Substitutions in a minibinder designed against a PCBER1-like protein

The starting design was a 63-residue minibinder that laid its third strand along an exposed strand of the target, with a helix on either side. The target was the isoflavone reductase homolog PCBER1-like from Mesangiospermae, possibly a single domain of it.

Target sequence: FVEPAKSAYATKARIRRTIEAEGIPYTYVSSNFFAAYFLPSLSQPGGATSPPRDKVVILGDGNPKAVFNKEEDIATYIIKAVDDPRTLNKILYIRPSANALSFNDLVSLWENKIGKTLERIYVPEEQLIKQIQESSPPLNMILSIAHCVYVKGDHTNFEIEPSFGVEATTLYPDVKYTTVDEFLNQFL

Starting binder sequence: MDVRVGEFKRKNGKTLIIIFFPDGEIIILFSRKAKKIKKILKELESSSEPLKKLEEFLRKRFN

Folding the sequences together gives this model.
Amino acid sequence: FVEPAKSAYATKARIRRTIEAEGIPYTYVSSNFFAAYFLPSLSQPGGATSPPRDKVVILGDGNPKAVFNKEEDIATYIIKAVDDPRTLNKILYIRPSANALSFNDLVSLWENKIGKTLERIYVPEEQLIKQIQESSPPLNMILSIAHCVYVKGDHTNFEIEPSFGVEATTLYPDVKYTTVDEFLNQFL
Amino acid sequence: MDVRVGEFKRKNGKTLIIIFFPDGEIIILFSRKAKKIKKILKELESSSEPLKKLEEFLRKRFN
Repeated sequence: FVEPAKSAYATKARIRRTIEAEGIPYTYVSSNFFAAYFLPSLSQPGGATSPPRDKVVILGDGNPKAVFNKEEDIATYIIKAVDDPRTLNKILYIRPSANALSFNDLVSLWENKIGKTLERIYVPEEQLIKQIQESSPPLNMILSIAHCVYVKGDHTNFEIEPSFGVEATTLYPDVKYTTVDEFLNQFL
Repeated sequence: MDVRVGEFKRKNGKTLIIIFFPDGEIIILFSRKAKKIKKILKELESSSEPLKKLEEFLRKRFN
């Protein structure tokens, strides 16, 4: 991890250890990326409210997979989980398979929808780290989280350990979540 | 770090404390006995618009 995300993750770990030491019943939810925050801009800088149609910036080599969840669907999974003994004192990972996409796959999906190939500009990790160091809050936090996910693969670079984790779509197969494909249709 | 904390009273009379982190981590606590956690959260408090939508969805569903 790079700062400021590194210190934020350490602080969250301290909070979790305190909860556990106090014996407070909990469920931790890993909701991954909020679709409405990241997908309108296709994770592009500059606050765009619609995906790019000419050029797209890709952080790293574009191969690590990120996971995207519509906020309403996150809420649906939480509502189901709060009374479910299978999630008590566990981590609930919201990792729907249709919404685990590499940056390259995300761009290809969008290109297919608009019928046009975008120019892909890959930002090497070292350049991204420099941008983080040169940025002020809140941008430096946003970029350092994006580095963890798009370069280091932190949403998907691990298997869920059954002793402390469960996956939401496995627990609740009847929940119809919005796919990334479906979410992007609103920008056509 | 933008942390958002919500207290949710359920129809069954139970109370949840839900903590929202900007990276998509969420902590659900099934007890109001969180004195140490409240102190830590106070050190981290700031406003956050990106988490407001999720909190609003939960409030509609818990009420």

All structures were modelled, and all effects on binding were predicted from those models rather than measured.

Binder Gly24, Ile26, Ile28 and Phe30 formed backbone hydrogen bonds with target Ser31, Val29, Thr27 and Pro25, respectively. The binder's first helix lay against target Ile15, Thr18 and Ile19, and its second covered target Phe34, Ala75, Ile78 and Ile79. Each design introduced substitutions into the best binder so far, the incumbent, and was compared with it.

Pro22→Glu + Glu25→Asp + Phe30→Tyr was computed to be favorable and became the incumbent. In the binder's loops, Glu22 reached target Ile145, while Tyr30 kept the phenylalanine's contacts and added a hydrogen bond to target Thr27. The shorter Asp25 preserved the salt bridges to target Lys12 and Arg16, and binder Met1 gained contact with target Tyr9, Lys12 and Met141. The broader interface may explain the gain, though no substitution was isolated.

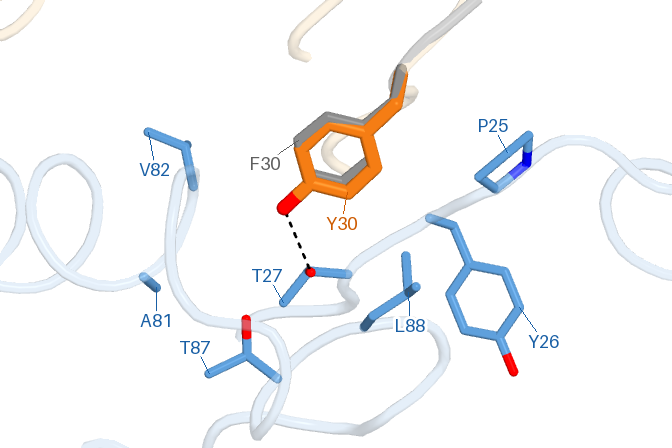
Phe30→Tyr near target Pro25, Thr27 and Val82, with the old side chain gray, the new one orange and target residues blue. In every panel, a dashed line is a polar contact in that particular model; some don't hold up in repeat predictions, and the text doesn't count them.

Lys33→Arg + Glu43→Ser was computed to be about neutral and was not retained. Either basic residue at loop position 33 only grazed target Ile24. Serine removed the first helix's salt bridge to target Arg14, suggesting that this charge pair contributed little.

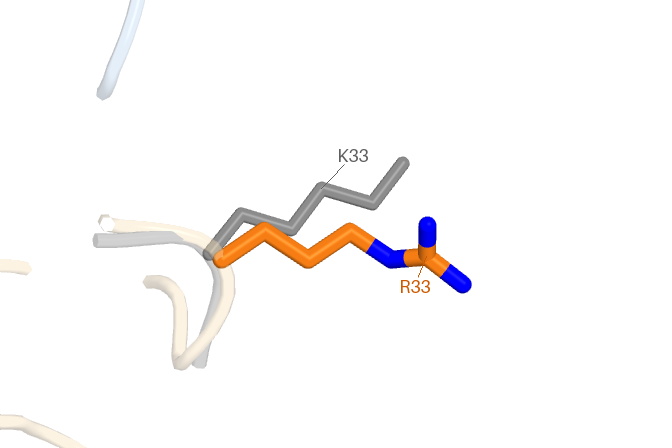
Lys33→Arg, with no target residue close enough to be drawn.

Phe21→Gln + Asp23→Ser + Phe57→Tyr was computed to be strongly unfavorable. The second-strand phenylalanine had rested against target Lys12 and Ile15, which glutamine scarcely reached, and serine gave up the salt bridge to target Lys12 and contact with target Ile145. Binder Tyr57 kept its predecessor's partners, so the losses around the lysine were the likelier cause.

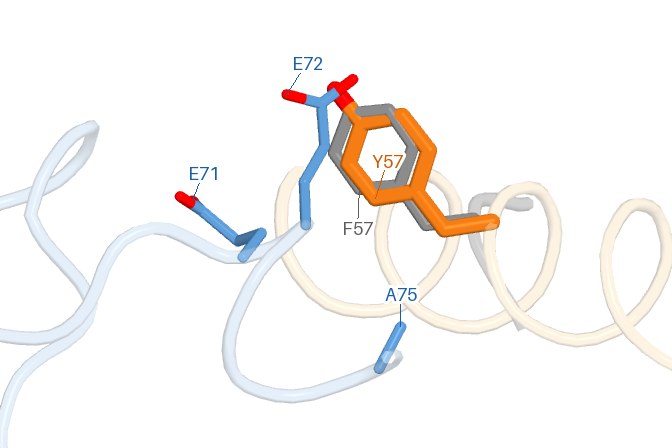
Phe57→Tyr beside target Glu71, Glu72 and Ala75.

For Ile26→Met + Ile28→Tyr + Tyr30→Gln, the computed effect was unfavorable. Methionine preserved the strand contacts, and binder Tyr28 added hydrogen bonds to target Thr27 and Ala81. Glutamine, however, lost the backbone bond to target Pro25 and the ring's contacts with target Tyr26, Val82 and Leu88. Uncovering that largely nonpolar patch probably outweighed the additions.

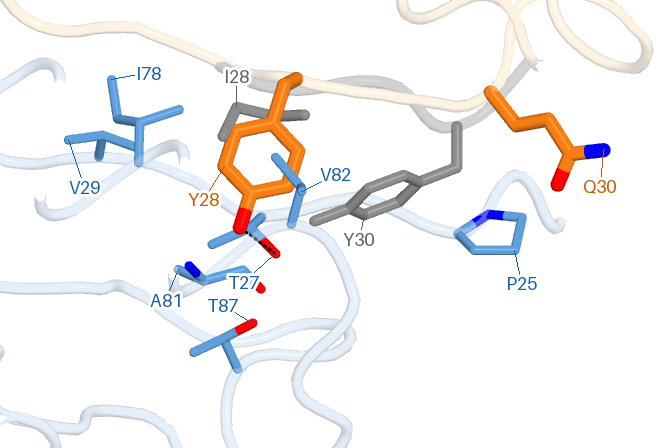
Ile28→Tyr and Tyr30→Gln among target Pro25, Thr27, Ala81 and Val82.

Lys36→Glu + Ile40→Phe + Leu44→Tyr, in and just after the first helix, was computed to be unfavorable. Charge reversal removed the salt bridge to target Glu22, and neither aromatic residue kept the aliphatic contacts with target Ala8, Thr11 and Ile15. The rings may have been too bulky for this junction between helices.

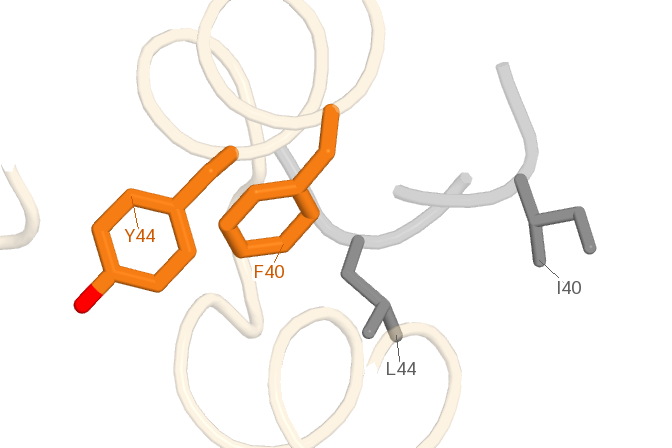
Ile40→Phe and Leu44→Tyr, with the old binder laid onto the new pose and no target residue near enough to draw.

Tyr30→Phe + Lys33→Gln + Phe62→Asn produced essentially no computed change, and the incumbent stayed. Phenylalanine covered the same patch without the side-chain hydrogen bond to target Thr27, suggesting that the ring mattered more than the hydroxyl. Binder position 33 remained peripheral, and the near loss of contact between position 62 and target Ile79 carried no evident cost.

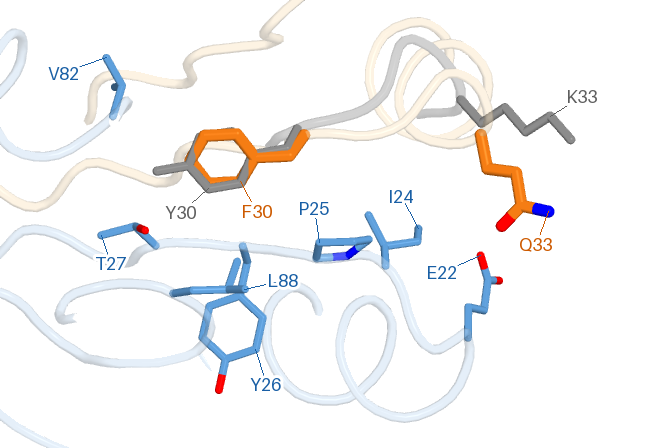
Tyr30→Phe and Lys33→Gln with target Ile24, Pro25, Thr27 and Leu88.

The design with Lys36→Leu + Ile37→Glu + Arg61→His was computed to be unfavorable. The first helix lost its salt bridge to target Glu22 and the isoleucine's contacts with target Ile15, Thr18 and Ile19, while the second lost hydrogen bonds to target Glu72 and Thr76. The binder also shifted, perhaps because a carboxylate suited the nonpolar site poorly.

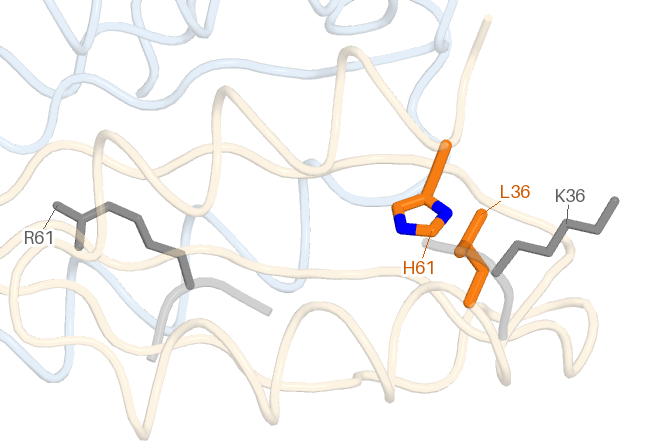
Arg61→His and Lys36→Leu, with the old binder laid onto the new pose and no target residue within drawing range.

Glu22→Tyr + Arg61→Trp gave an unfavorable computed result. The loop tyrosine added contacts with target Ala8 and Lys12, but binder Met1 withdrew from target Tyr9, Lys12 and Met141. Tryptophan still met target Ile79, yet lacked arginine's hydrogen bonds to target Thr76 and the backbone of target Glu72. Aromatic bulk apparently did not compensate for these losses.

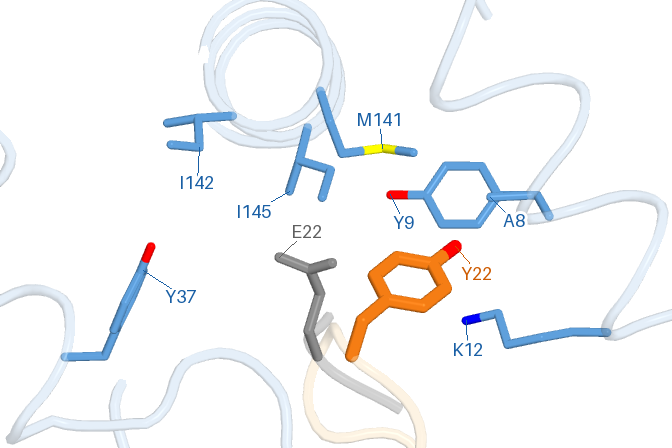
Glu22→Tyr near target Ala8, Lys12 and Ile145.

Ile26→Thr + Arg61→Glu was also computed to be unfavorable. Threonine kept the backbone pairing with target Val29 but no longer nestled against that residue. Glutamate lost the arginine's hydrogen bonds and brought negative charge toward a target helix already bearing Glu71 and Glu72. Either change could have been responsible.

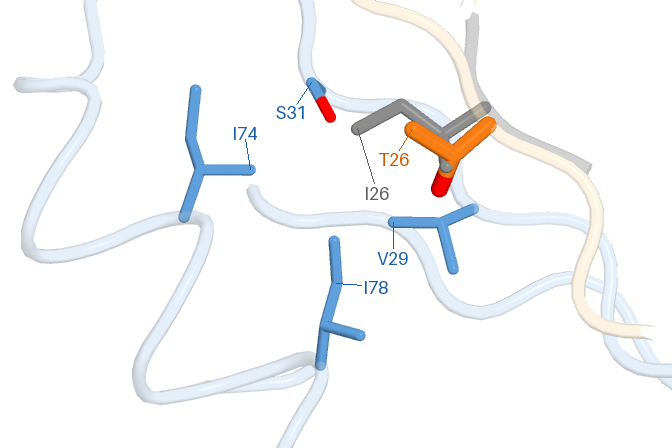
Ile26→Thr with target Val29, Ser31, Ile74 and Ile78.

Phe57→Leu + Phe62→Leu was computed to be favorable, and both substitutions were carried forward. Binder Leu57, in the second helix, still touched target Glu71 and Glu72, and Leu62, just beyond it, still touched target Ile79. The main difference lay nearby, where binder Lys53 formed salt bridges with those glutamates. A smaller residue one turn away may have given the lysine room, although the leucines were not tested separately.

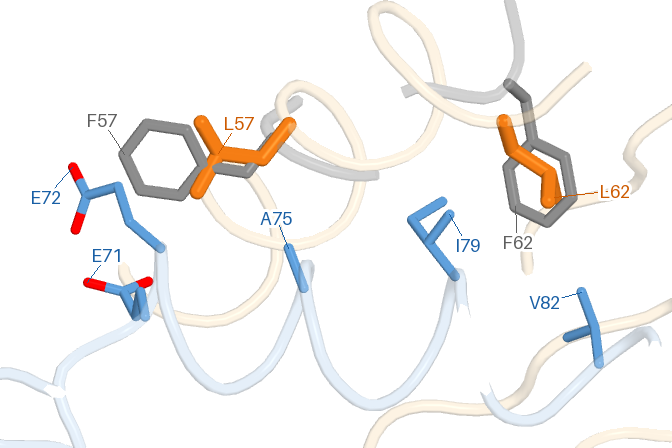
Phe57→Leu and Phe62→Leu along target Glu71, Glu72, Ala75, Ile79 and Val82.

Against this incumbent, Ala34→Lys + Lys36→Val + Glu43→Leu was computed to be unfavorable. Binder position 34 stayed clear of the target. Valine and leucine made contacts of their own but abolished the salt bridges to target Glu22 and Arg14, and binder Ile37 left target Thr18 and Ile19. Since the Arg14 bridge had earlier seemed dispensable, the losses at binder positions 36 and 37 probably mattered more.

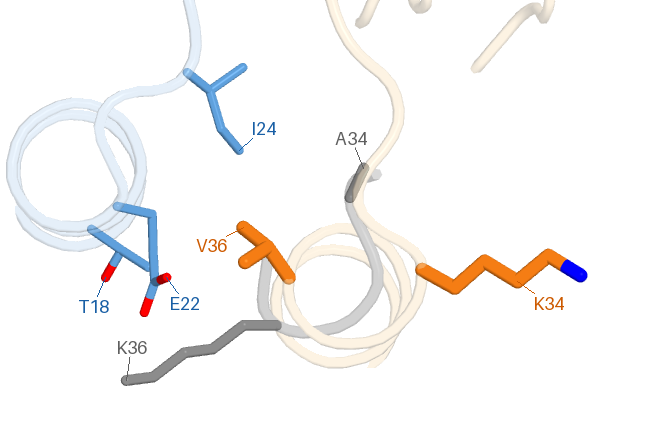
Lys36→Val and Ala34→Lys with target Thr18, Glu22 and Ile24.

With Gly24→Ser + Ile37→Met + Arg61→Asn, the computed outcome was strongly unfavorable. Serine reached target Asn32 and Phe34 but lost the backbone-to-backbone bond with target Ser31, which may require glycine's small size or flexibility. Methionine only brushed the isoleucine's former partners, and the short asparagine lacked the arginine's hydrogen bonds. The strand and both helices were thus disturbed together.

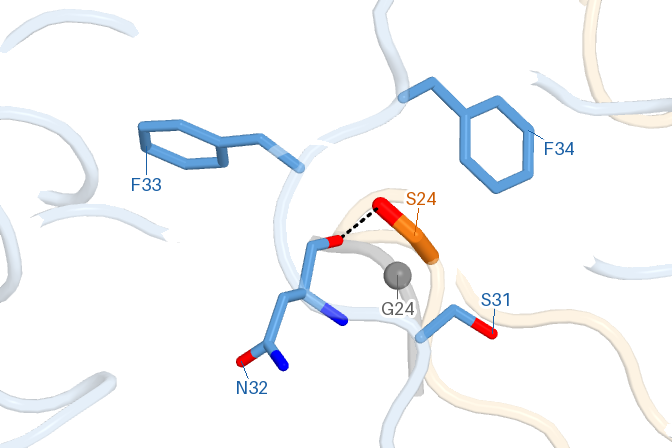
Gly24→Ser beside target Ser31, Asn32, Phe33 and Phe34.

Asp25→Phe + Ile27→Lys, in the third strand, was computed to be unfavorable. Phenylalanine lay along target Tyr28, Val29 and Ser30 but forfeited the salt bridges to target Lys12 and Arg16, while lysine lost contact with target Ile19. Removing an acid and adding a base probably made a poor match for this basic surface.

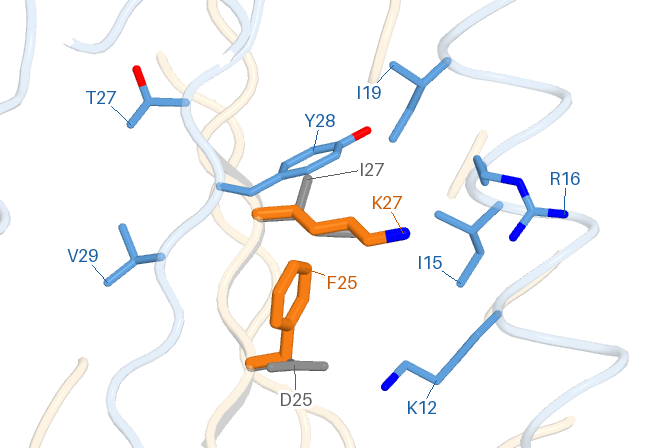
Asp25→Phe and Ile27→Lys near target Lys12, Arg16, Ile19 and Tyr28.

The computed effect of Leu29→Tyr + Leu57→Phe was unfavorable. The strand tyrosine kept contact with target Ile19 and Ile24 and added target Tyr26, but neighboring binder Ile27 and Ile28 lost target Ile19 and Val29, respectively. The restored phenylalanine had the same partners as leucine. Crowding along the strand was plausible, though the reversion may also have contributed.

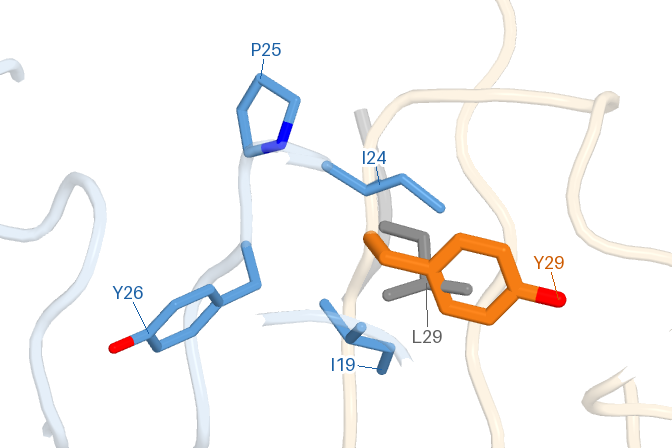
Leu29→Tyr with target Ile19, Ile24, Pro25 and Tyr26.

Ile28→Val + Leu29→Phe + Leu41→Tyr was computed to be unfavorable as well. The shorter valine no longer reached target Val29 or Val82, and binder Tyr41 lost target Ile15. A ring at position 29 again gained target Tyr26 while binder Ile27 lost target Ile19. The backbone bond between binder Tyr30 and target Pro25 also disappeared, suggesting a less well seated strand.

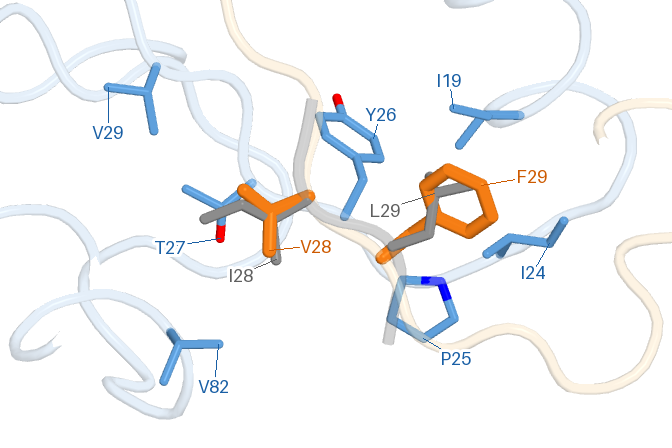
Ile28→Val and Leu29→Phe among target Ile19, Tyr26, Val29 and Val82.

For Arg10→Asn + Asp25→Met + Lys36→Arg, the outcome was computed to be unfavorable. Asparagine reduced the first strand's salt bridge with target Asp83 to a hydrogen bond. Methionine touched target Lys12 but offered no charge to it or to target Arg16, whereas binder Arg36 kept the bridge to target Glu22 while leaving target Thr18. Lost charge pairing was a likely cause, alongside looser packing at binder Ile28.

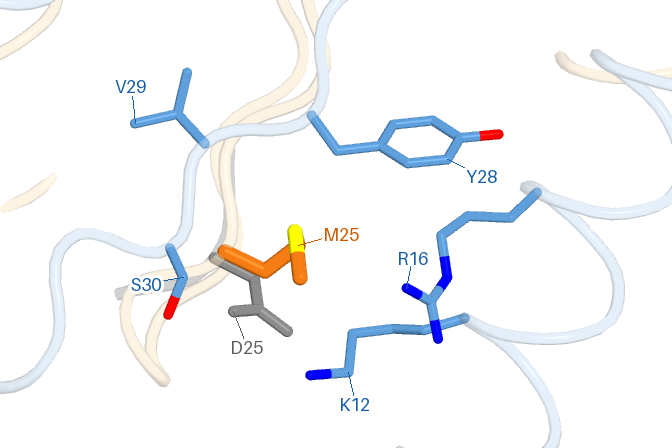
Asp25→Met near target Lys12, Arg16 and Tyr28.

Ile40→Phe + Pro50→Ile was computed to be unfavorable. As before, phenylalanine found no stable contact, here abandoning target Ile15 and Thr18, and binder Lys36, Glu43 and Leu44 lost interactions too. In the second helix, isoleucine exchanged target Tyr37 for target Phe34 and Glu71. Loosening of the first helix probably contributed.

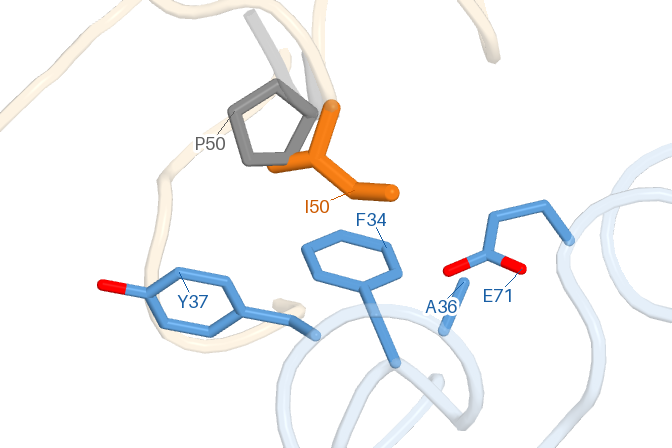
Pro50→Ile with target Phe34, Ala36, Tyr37 and Glu71.

Ala34→Lys + Pro50→Ile likewise had an unfavorable computed effect. The new lysine made no lasting contact, while isoleucine kept target Tyr37 and added target Phe34 and Glu71. However, binder Lys53 lost its salt bridge to target Glu71, and binder Ile37 left target Thr18. Isoleucine may have disturbed the start of the second helix, a position that often suits proline.

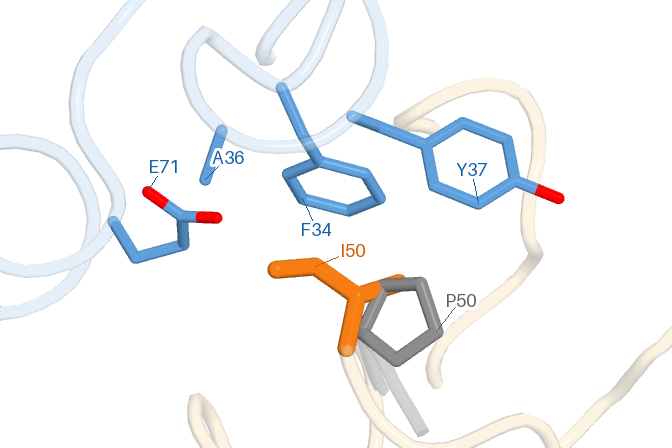
Pro50→Ile beside target Phe34, Tyr37 and Glu71.

The best design overall carried Pro22→Glu + Glu25→Asp + Phe30→Tyr + Phe57→Leu + Phe62→Leu. It was computed to be strongly favorable relative to the start, and its interface was predicted with confidence.

Final binder sequence: MDVRVGEFKRKNGKTLIIIFFEDGDIIILYSRKAKKIKKILKELESSSEPLKKLEELLRKRLN

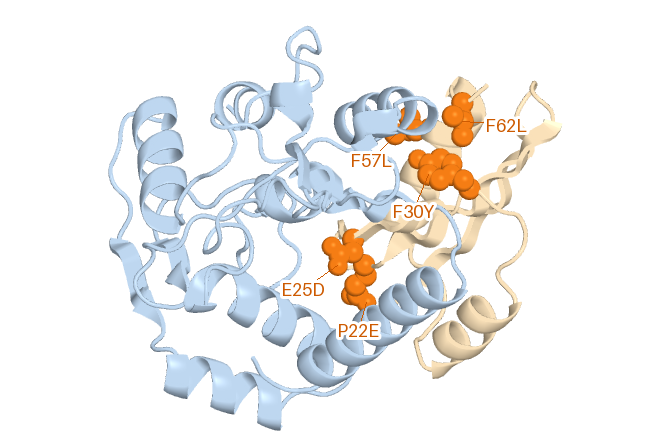
The final complex, with the target pale blue, the binder pale orange and side chains that differ from the start as orange spheres.

Because substitutions came in groups, preferences at single positions remained inferences. The predictions favored a binder strand paired with target Pro25 through Ser31, with glycine at binder position 24, aliphatic residues at 26 to 29 and an aromatic ring at 30. They favored binder Phe21 and the acids Asp23 and Asp25 at the patch around target Lys12 and Arg16. In the binder's first helix, they favored Lys36 opposite target Glu22, with Ile37, Ile40 and Leu41 around target Ile15. Along the second, they favored Pro50, leucines at 57 and 62, Lys53 within reach of target Glu71 and Glu72, and Arg61 donating hydrogen bonds to target Glu72 and Thr76. Binder positions 33 and 43 appeared more tolerant. The predictions argued against removing the acids at 23 and 25, replacing Gly24 or Arg61, placing charges at 27 or 37, and introducing rings at 29 or along the first helix, even where a design gained new contacts in exchange.